Researcher: The target is a bacteriocin transport accessory protein from Bacilli: MGIIKGNIETGGIKELHAKRLVSLLKSNKKYYLYIGFQECPYCRDFSETLREFSSNANLPIYYFNLNSGNSKLNESDKKFIEKVLNESVNLRGTPTFLKIEKKKIIAKFEGSQTTIRDLNDIN

The starting nanobody, numbered sequentially along its chain, is: EVQVVESGGGLVQPGGSLRLSCAASGFTFDSDSDRMAWYRQAPGNQHERVAIILGLYFKLYPDSVKGRFTISRDNAKNTGYLQMNSLKSEDTAVYYCARRVFDSSSRNYYDYWGQGTQVTVSS

The two are predicted to dock like this:
């Protein structure tokens, strides 16, 4: 059995480029945001839980890849994302799973120990 | 047992530079997925995170040190670094390096840090 690569782009989960992340973070929409990267074994462990949740999720699920999503930002967009991730999210590791409604973080789960029950409770 | 040792602190004049090192030993986990962060604490203050690196390239800094501090790591040496340039008196603090590792048997994250290294910026 080979190691599964850590790309989580399946089942209605949409990977965001950083410019689209800026637009989304500034919107008044409701959504889930998953932050990770494919080389992260913890993110690969979480991917099974995320796929299961996505089949019944009541909001869109977006994915921001820390290794690739930041590479072609203008300086203003880069500063905005870094400010949100540092101050509002207080991003401390990956995987990180967020429920966001109208620019407010409603729920935040950190780590691959996040269970399907955890996610269903905020669905 | 995982051990973390910070080094490279000292007395420096304002405007000077120091490079802090964060050596780890007893480390049996996949270091490519480890998160590393630098914290500082001055007397009477709470710990302040001054740098974090997530994945291969994603780095966050608070405004107080952005542009002056750079976090990096050398996985071959199992060592992290904090390059501190343009040092100010308000940078005087004990600096700690926090390494987060995943323990596959417990499926939990554990943070490890050392005793810290003193940085004093004084004219």
């Amino acid at each position: 059995m080979g190691i599964i690569k850590g790309n989580i782009e399946t089942g209605g989960i949409k990977e965001l480029h950083a410019k689209r992340l800026v637009s989304l973070l500034k919107s008044n929409k409701k959504y889930y945001l998953y932050i990770g990267f494919q080389e992260c074994p913890y993110c690969r462990d979480f991917s099974e839980t995320l796929r299961e949740f996505s089949s019944n999720a009541n909001l869109p699920i977006y994915y921001f890849n820390l290794n690739s999503g930041n590479s072609k930002l203008n300086e203003s967009d880069k500063k905005f994302i870094e400010k949100v991730l540092n101050e509002s999210v207080n991003l401390r590791g990956t995987p990180t799973f967020l429920k966001i409604e109208k620019k407010k973080i409603i729920a935040k789960f950190e780590g691959s120990q996040t269970t399907i029950r955890d996610l269903n409770d905020i669905n | 047992e995982v051990q973390v040792v910070e080094s490279g602190g000292g007395l420096v004049q304002p405007g000077g530079s120091l490079r802090l090192s964060c050596a780890a030993s007893g480390f049996t986990f996949d270091s490519d997925s480890d998160r590393m962060a630098w914290y500082r604490q001055a007397p009477g203050n709470q710990h302040e995170r001054v740098a974090i690196i997530l994945g291969l390239y994603f780095k966050l800094y608070p405004d107080s040190v952005k542009g002056r501090f750079t976090i990096s790591r050398d996985n071959a040496k199992n060592t992290g670094y904090l390059q501190m340039n343009s040092l100010k008196s308000e940078d005087t603090a004990v600096y700690y390096c926090a390494r987060r590792v995943f323990d596959s048997s417990s499926r939990n994250y554990y943070d490890y840090w050392g005793q810290g290294t003193q940085v004093t910026v004084s004219s």

Modeller: Every structure here is computed, and every verdict on binding is a prediction drawn from a modelled interface, not a measurement.

Researcher: The first round is S33D in the binder's CDR1. The starting design has no reliable pose, so S33 has no contacts to describe. Is this a predicted upgrade or downgrade?

Modeller: Neither; a sideways move. D33 makes no lasting contact with the target, and the starting design stays.

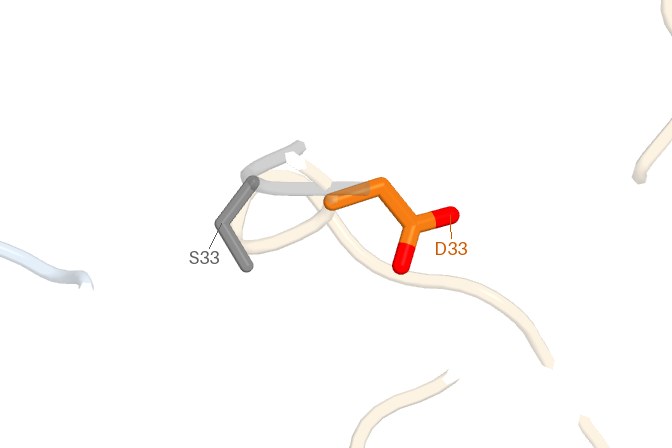
S33D, with the old binder laid onto the new pose, the old side chain gray and the new one orange; target residues, blue in close-ups, are too distant to appear. Only one of the repeated predictions is pictured each time, with dashes for its possible hydrogen bonds; the description keeps to bonds found in a majority of the models.

Researcher: Still without a dependable pose, the binder takes L56K in CDR2 and F102G in CDR3 together. Can I order the pair without worrying about losing binding?

Modeller: Yes, binding is predicted to improve. K56 rests against target N67 and hydrogen-bonds to it through the backbone, while G102 makes a backbone hydrogen bond to target Y42. Removing a bulky ring may let CDR3 approach, but neither mutation can be credited alone. Both carry forward.

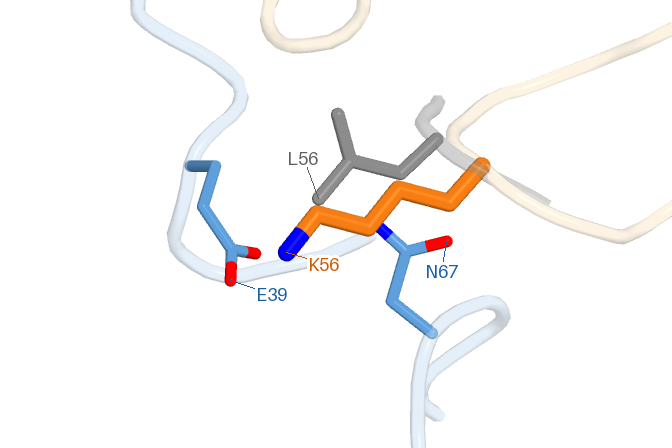
L56K with target E39 and N67.

Researcher: Binder K59, in CDR2, only grazes target E82. Would a K59T variant lose grip?

Modeller: No, its predicted grip stays about the same. T59 also just grazes E82. Binder L54 and L60 gain contacts with target G93 and L91, while binder D103 loses target Y42 and S112, perhaps an even trade. K59 stays.

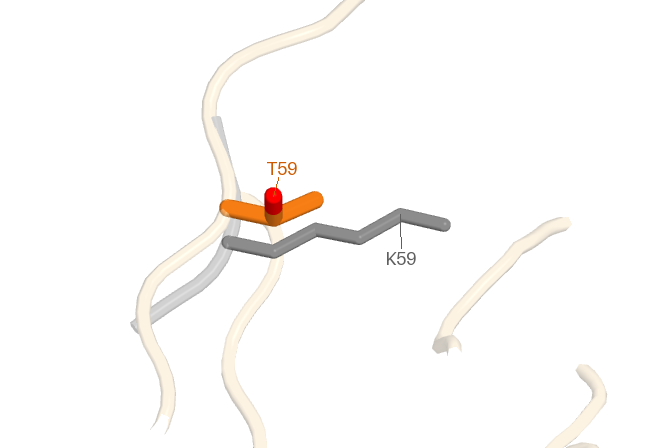
K59T, with no target residue near enough to draw.

Researcher: Binder G102 has that backbone hydrogen bond to target Y42. Compared with the best design so far, does G102E improve binding?

Modeller: No, predicted binding is on a par. E102 lies against Y42 and hydrogen-bonds to target S112, but binder D103 loses those same partners. One acidic residue seems simply to take over from its neighbour, and G102 is kept.

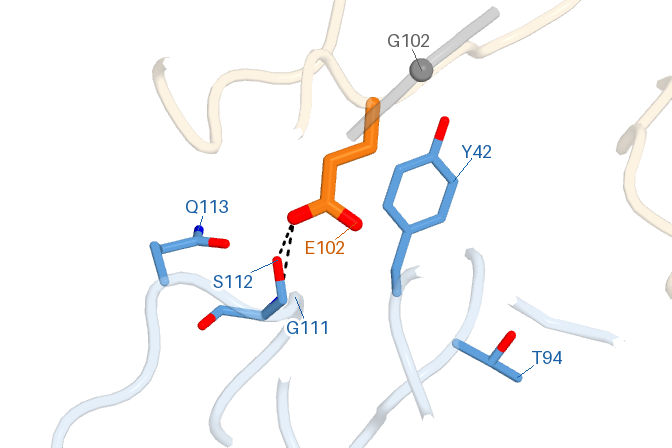
G102E with target Y42, G111 and S112.

Researcher: Binder Y109, in CDR3, leans on target E110. Which word fits the predicted binding of Y109H: stronger or weaker?

Modeller: Neither; about equal. H109 has no persistent target contact, which suggests that the tyrosine's contact is worth little in this design. The mutation is not kept.

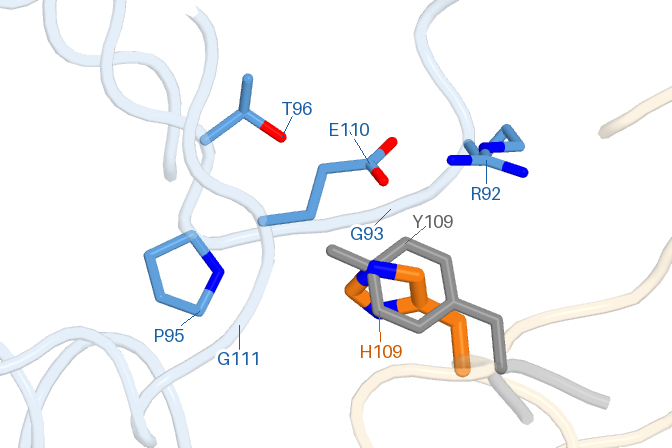
Y109H with target R92, P95, E110 and G111.

Researcher: Binder R35, in CDR1, sits against target G93. Is R35V an upgrade or a downgrade?

Modeller: A predicted upgrade. V35 only brushes target R92 and G93. Elsewhere, binder Y57 gains contact with target N67, and binder D103 loses a hydrogen bond to the backbone of target S112. The benefit may come from removing a long, positive side chain near the target's positive R92. R35V carries forward.

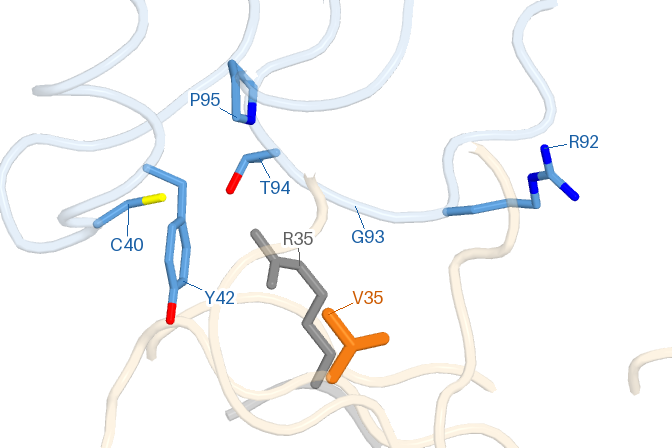
R35V with target Y42, R92 and G93.

Researcher: With V35 in place, binder Y109 contacts target R92, E110 and G111, and hydrogen-bonds to the backbone of P95 and G111. Can I order Y109H in this background without losing binding?

Modeller: Yes, binding is expected to hold steady. H109 touches and hydrogen-bonds to target R92 and E110, plausibly replacing what tyrosine supplies. Binder D32 gains target E39, while binder G102 loses its bond to target Y42. With no net gain, Y109 stays.

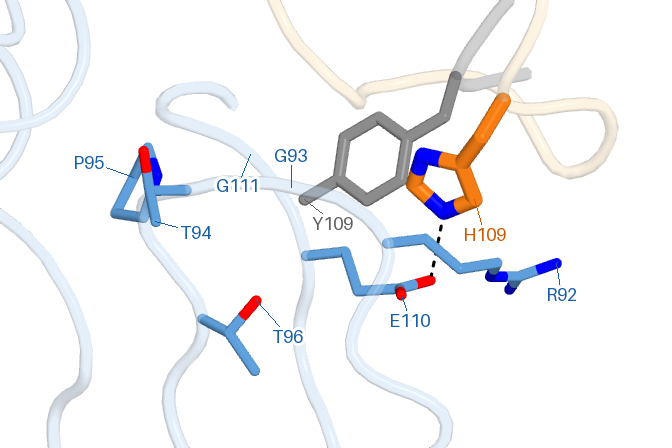
Y109H with target R92, G93, P95, E110 and G111.

Researcher: Binder S104, in CDR3, hydrogen-bonds to the backbone of target T94. If S104L were made, would it lose grip?

Modeller: No, its modelled grip tightens. L104 gives up that bond and settles against target R92, G93 and E110. Binder D103 also gains target G111 and regains the S112 backbone, though a few other contacts go. Arginine and glutamate have nonpolar stretches below their charged tips, and leucine probably covers these better than serine can. S104L joins the best design so far.

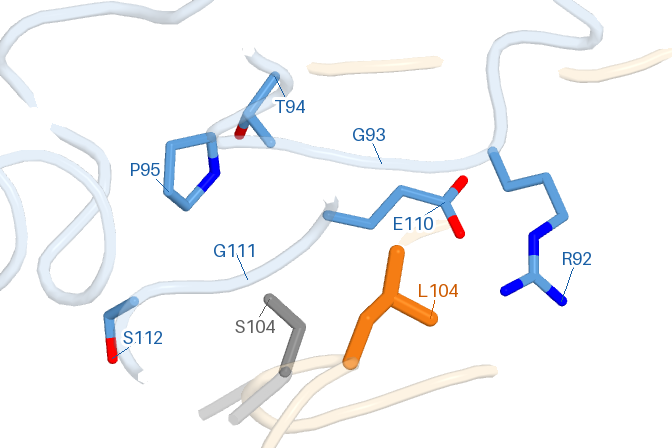
S104L with target R92, G93, T94 and E110.

Researcher: Binder K59 still only skims target E82. Does K59P improve binding over the best design so far?

Modeller: No, predicted binding declines. P59 has no stable target contact, but losing so faint a touch hardly explains the drop. Since threonine is tolerated in an earlier background, the likelier cause is proline itself, which restricts the backbone and lacks an amide hydrogen. K59 stays.

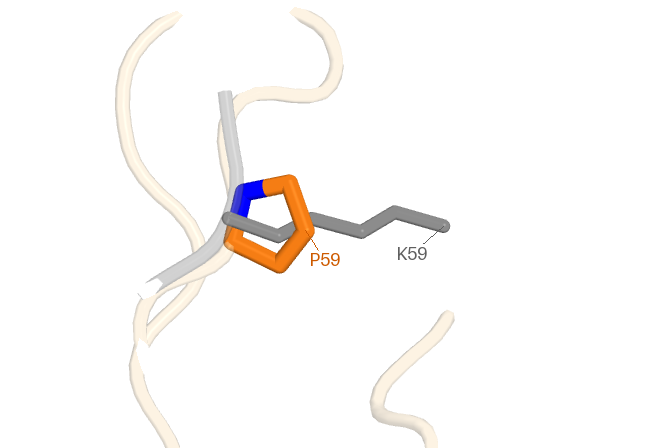
K59P, with no target residue within drawing range.

Researcher: Binder L54, in CDR2, nestles against L91 and G93 in a target loop. Pick the word for L54K: stronger or weaker?

Modeller: Weaker, by a large predicted margin. The variant no longer has a reliable pose, so its contacts can't be read. Lysine would presumably bring a charge into a nonpolar spot close to target R92. L54 stays.

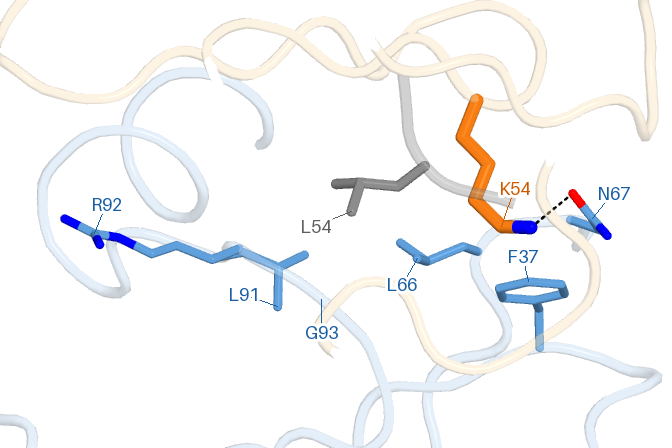
L54K with target F37, L66, L91, R92 and G93.

Researcher: Binder R100, in CDR3, makes only glancing contact with target R92. Is R100Y an upgrade or a downgrade?

Modeller: A large predicted downgrade. Y100 finds no steady partner, and contacts shift elsewhere. Binder S33, F58 and L60 lose target P41, L85 and L91 respectively, while F58 moves to target I81 and binder Y57 to target N67 and G69. The arginine may help seat the whole binder, since its own light contact doesn't explain the loss. R100 stays.

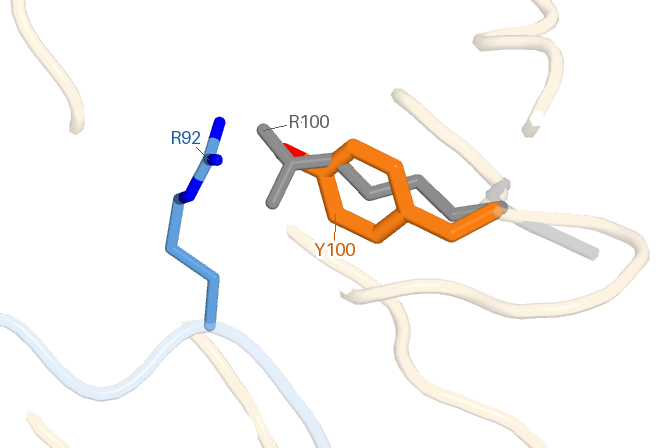
R100Y with target R92.

Researcher: Binder L60, in CDR2, fits against the target's helical residues E82, L85 and N86, and its loop residue L91. Can I order L60Y without worrying about binding?

Modeller: No, predicted binding drops sharply. Y60 keeps E82 and N86 and adds a hydrogen bond to target E87, but leaves both target leucines. Binder R49 also loses its bond to the L91 backbone, and CDR1 loses target E39 and P41. A new polar contact apparently can't repay the lost nonpolar fit. L60 stays.

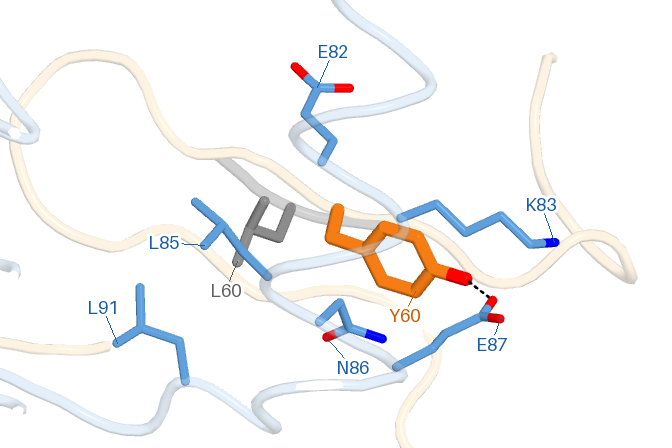
L60Y with target E82, L85, N86, E87 and L91.

Researcher: Binder L104 lies against target R92, G93 and E110. Would an L104N variant lose grip?

Modeller: Yes, its grip is predicted to loosen. N104 merely brushes target Y42, and binder D103 loses its hold on target Y42, G111 and S112. Asparagine is close to leucine in size but polar, like the earlier serine, so nonpolar character seems to be what anchors this stretch. L104 stays.

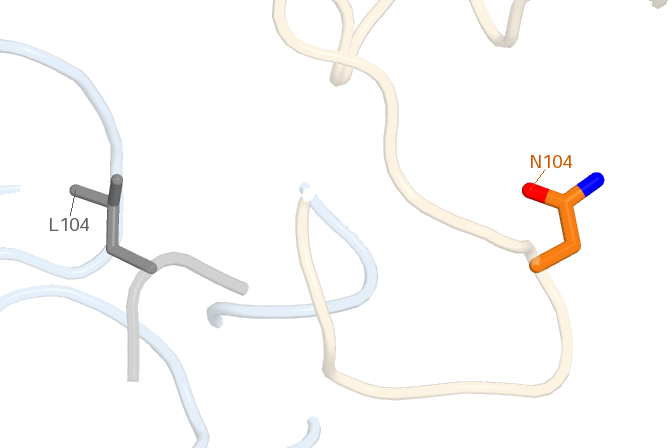
L104N, with the old binder laid onto the new pose and no target residue close enough to show.

Researcher: Back at binder L60, with its contacts to target E82, L85, N86 and L91, does L60K bind better than the best design so far?

Modeller: No, predicted binding falls steeply, and no trustworthy pose remains. Lysine might look like a partner for E82, but the cost of placing a charge against two target leucines probably dominates. L60 is kept.

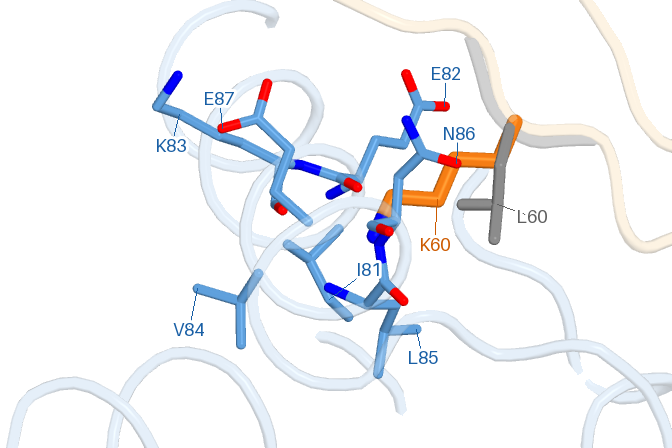
L60K laid onto the earlier design's pose, with target E82, K83, L85 and N86.

Researcher: L60F replaces the same binder leucine, which bridges target L85 and L91. Stronger or weaker?

Modeller: Much weaker, by prediction. F60 still meets target E82, L85 and N86, but not L91. Binder R49 loses its bond to the L91 backbone, and binder I52 and S33 lose target R92 and P41. Taken with tyrosine and lysine, this suggests that the site needs leucine's compact, branched shape as well as its hydrophobicity. L60 stays.

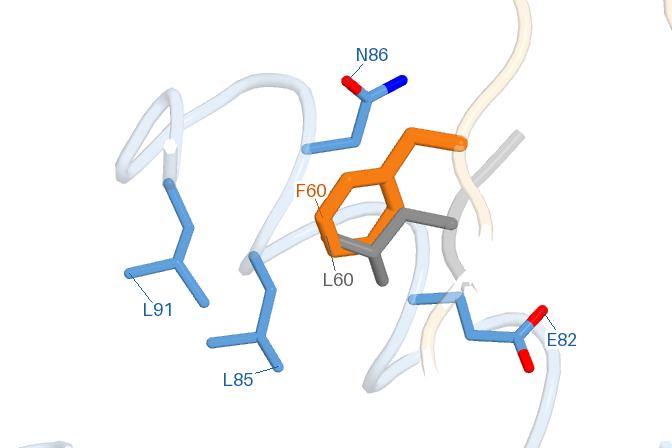
L60F with target E82, L85, N86 and L91.

Researcher: Binder Y57, in CDR2, now hardly reaches target N67. Is Y57S an upgrade or a downgrade?

Modeller: An upgrade in predicted binding. S57 touches N67 just as lightly, so the contacts don't explain the gain. A small polar residue may simply suit this loop better than a large ring with little to rest on. Y57S carries forward.

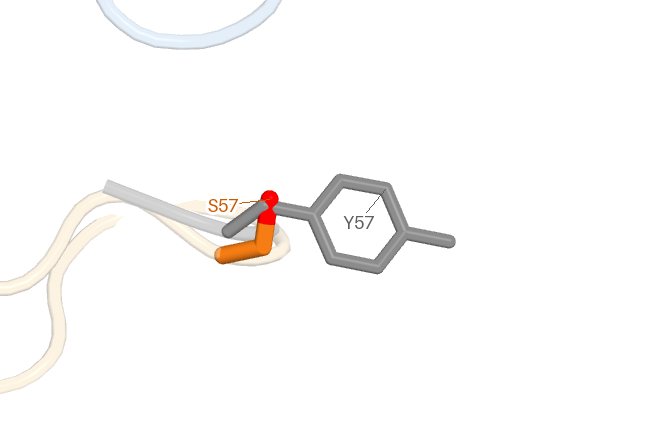
Y57S, with no target residue near enough to appear.

Researcher: Binder I52, in CDR2, presses against target R92. Can I order I52E without risking binding?

Modeller: No, binding is expected to drop a long way. E52 only grazes target L91 and R92, forming no salt bridge, and binder L60 loses target L85. Here R92 seems to serve as a surface to pack against, so glutamate may pay for shedding water and get little back. I52 stays.

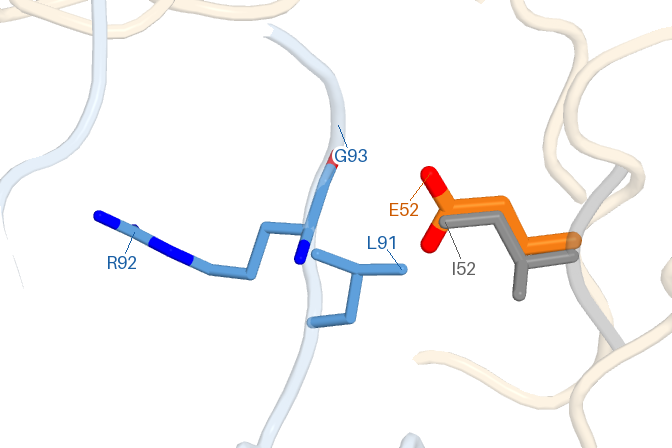
I52E with target L91, R92 and G93.

Researcher: Binder S106, in CDR3, lightly touches target Q113. If S106D were made, would it lose grip?

Modeller: No, its computed grip is about the same. D106 also just skims Q113, so the added charge probably remains in water at the edge of the interface. S106 stays.

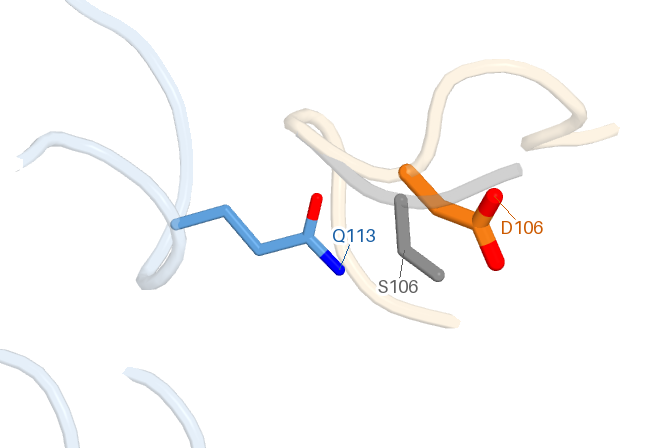
S106D with target Q113.

Researcher: Which design comes out best overall?

Modeller: The one carrying R35V, L56K, Y57S, F102G and S104L. It is predicted to bind far better than the start, with a confidently modelled interface. Its sequence is: EVQVVESGGGLVQPGGSLRLSCAASGFTFDSDSDVMAWYRQAPGNQHERVAIILGKSFKLYPDSVKGRFTISRDNAKNTGYLQMNSLKSEDTAVYYCARRVGDLSSRNYYDYWGQGTQVTVSS

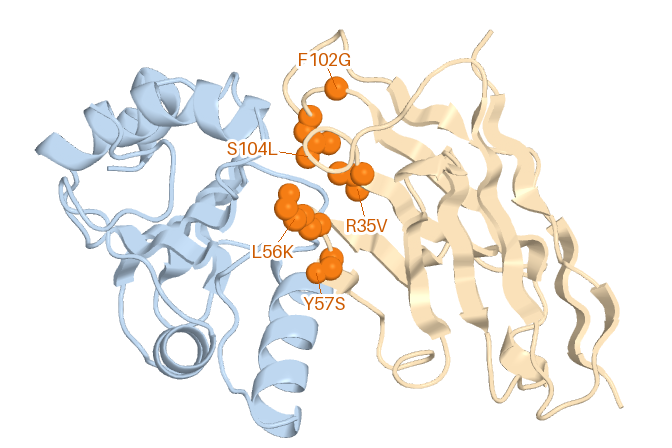
The whole final complex, with the target pale blue, the binder pale orange and the side chains that differ from the start as orange spheres.

Researcher: What does this target want from a binder?

Modeller: The predictions favor a closely fitted nonpolar CDR2. Binder I52 lies on target R92, L54 on target L66 and L91, F58 on target F64, L66 and L85, and L60 on target E82, L85, N86 and L91. Polar framework contacts lie alongside: binder R49 hydrogen-bonds to target N86 and the L91 backbone, while binder D63 and K66 form salt bridges with target K83 and E82. In CDR1, D32 and S33 cover target E39, P41 and Y42.

In CDR3, they favor leucine at 104, against target R92, G93 and E110, and arginine at 100, which in the final model hydrogen-bonds to the R92 backbone. Binder D103 and S105 add hydrogen bonds to the target loop at S112 and Q113, though no round tests them directly. Smaller side chains are preferred at binder positions 35 and 57, and K56 and G102 are supported only as a pair.

The predictions argue against the charges tried at binder positions 52, 54 and 60, aromatic rings at 60, tyrosine at 100, proline at 59 and small polar residues at 104. At the heart of this interface, they favor keeping a snug nonpolar fit over trading it for a hydrogen bond or a possible salt bridge.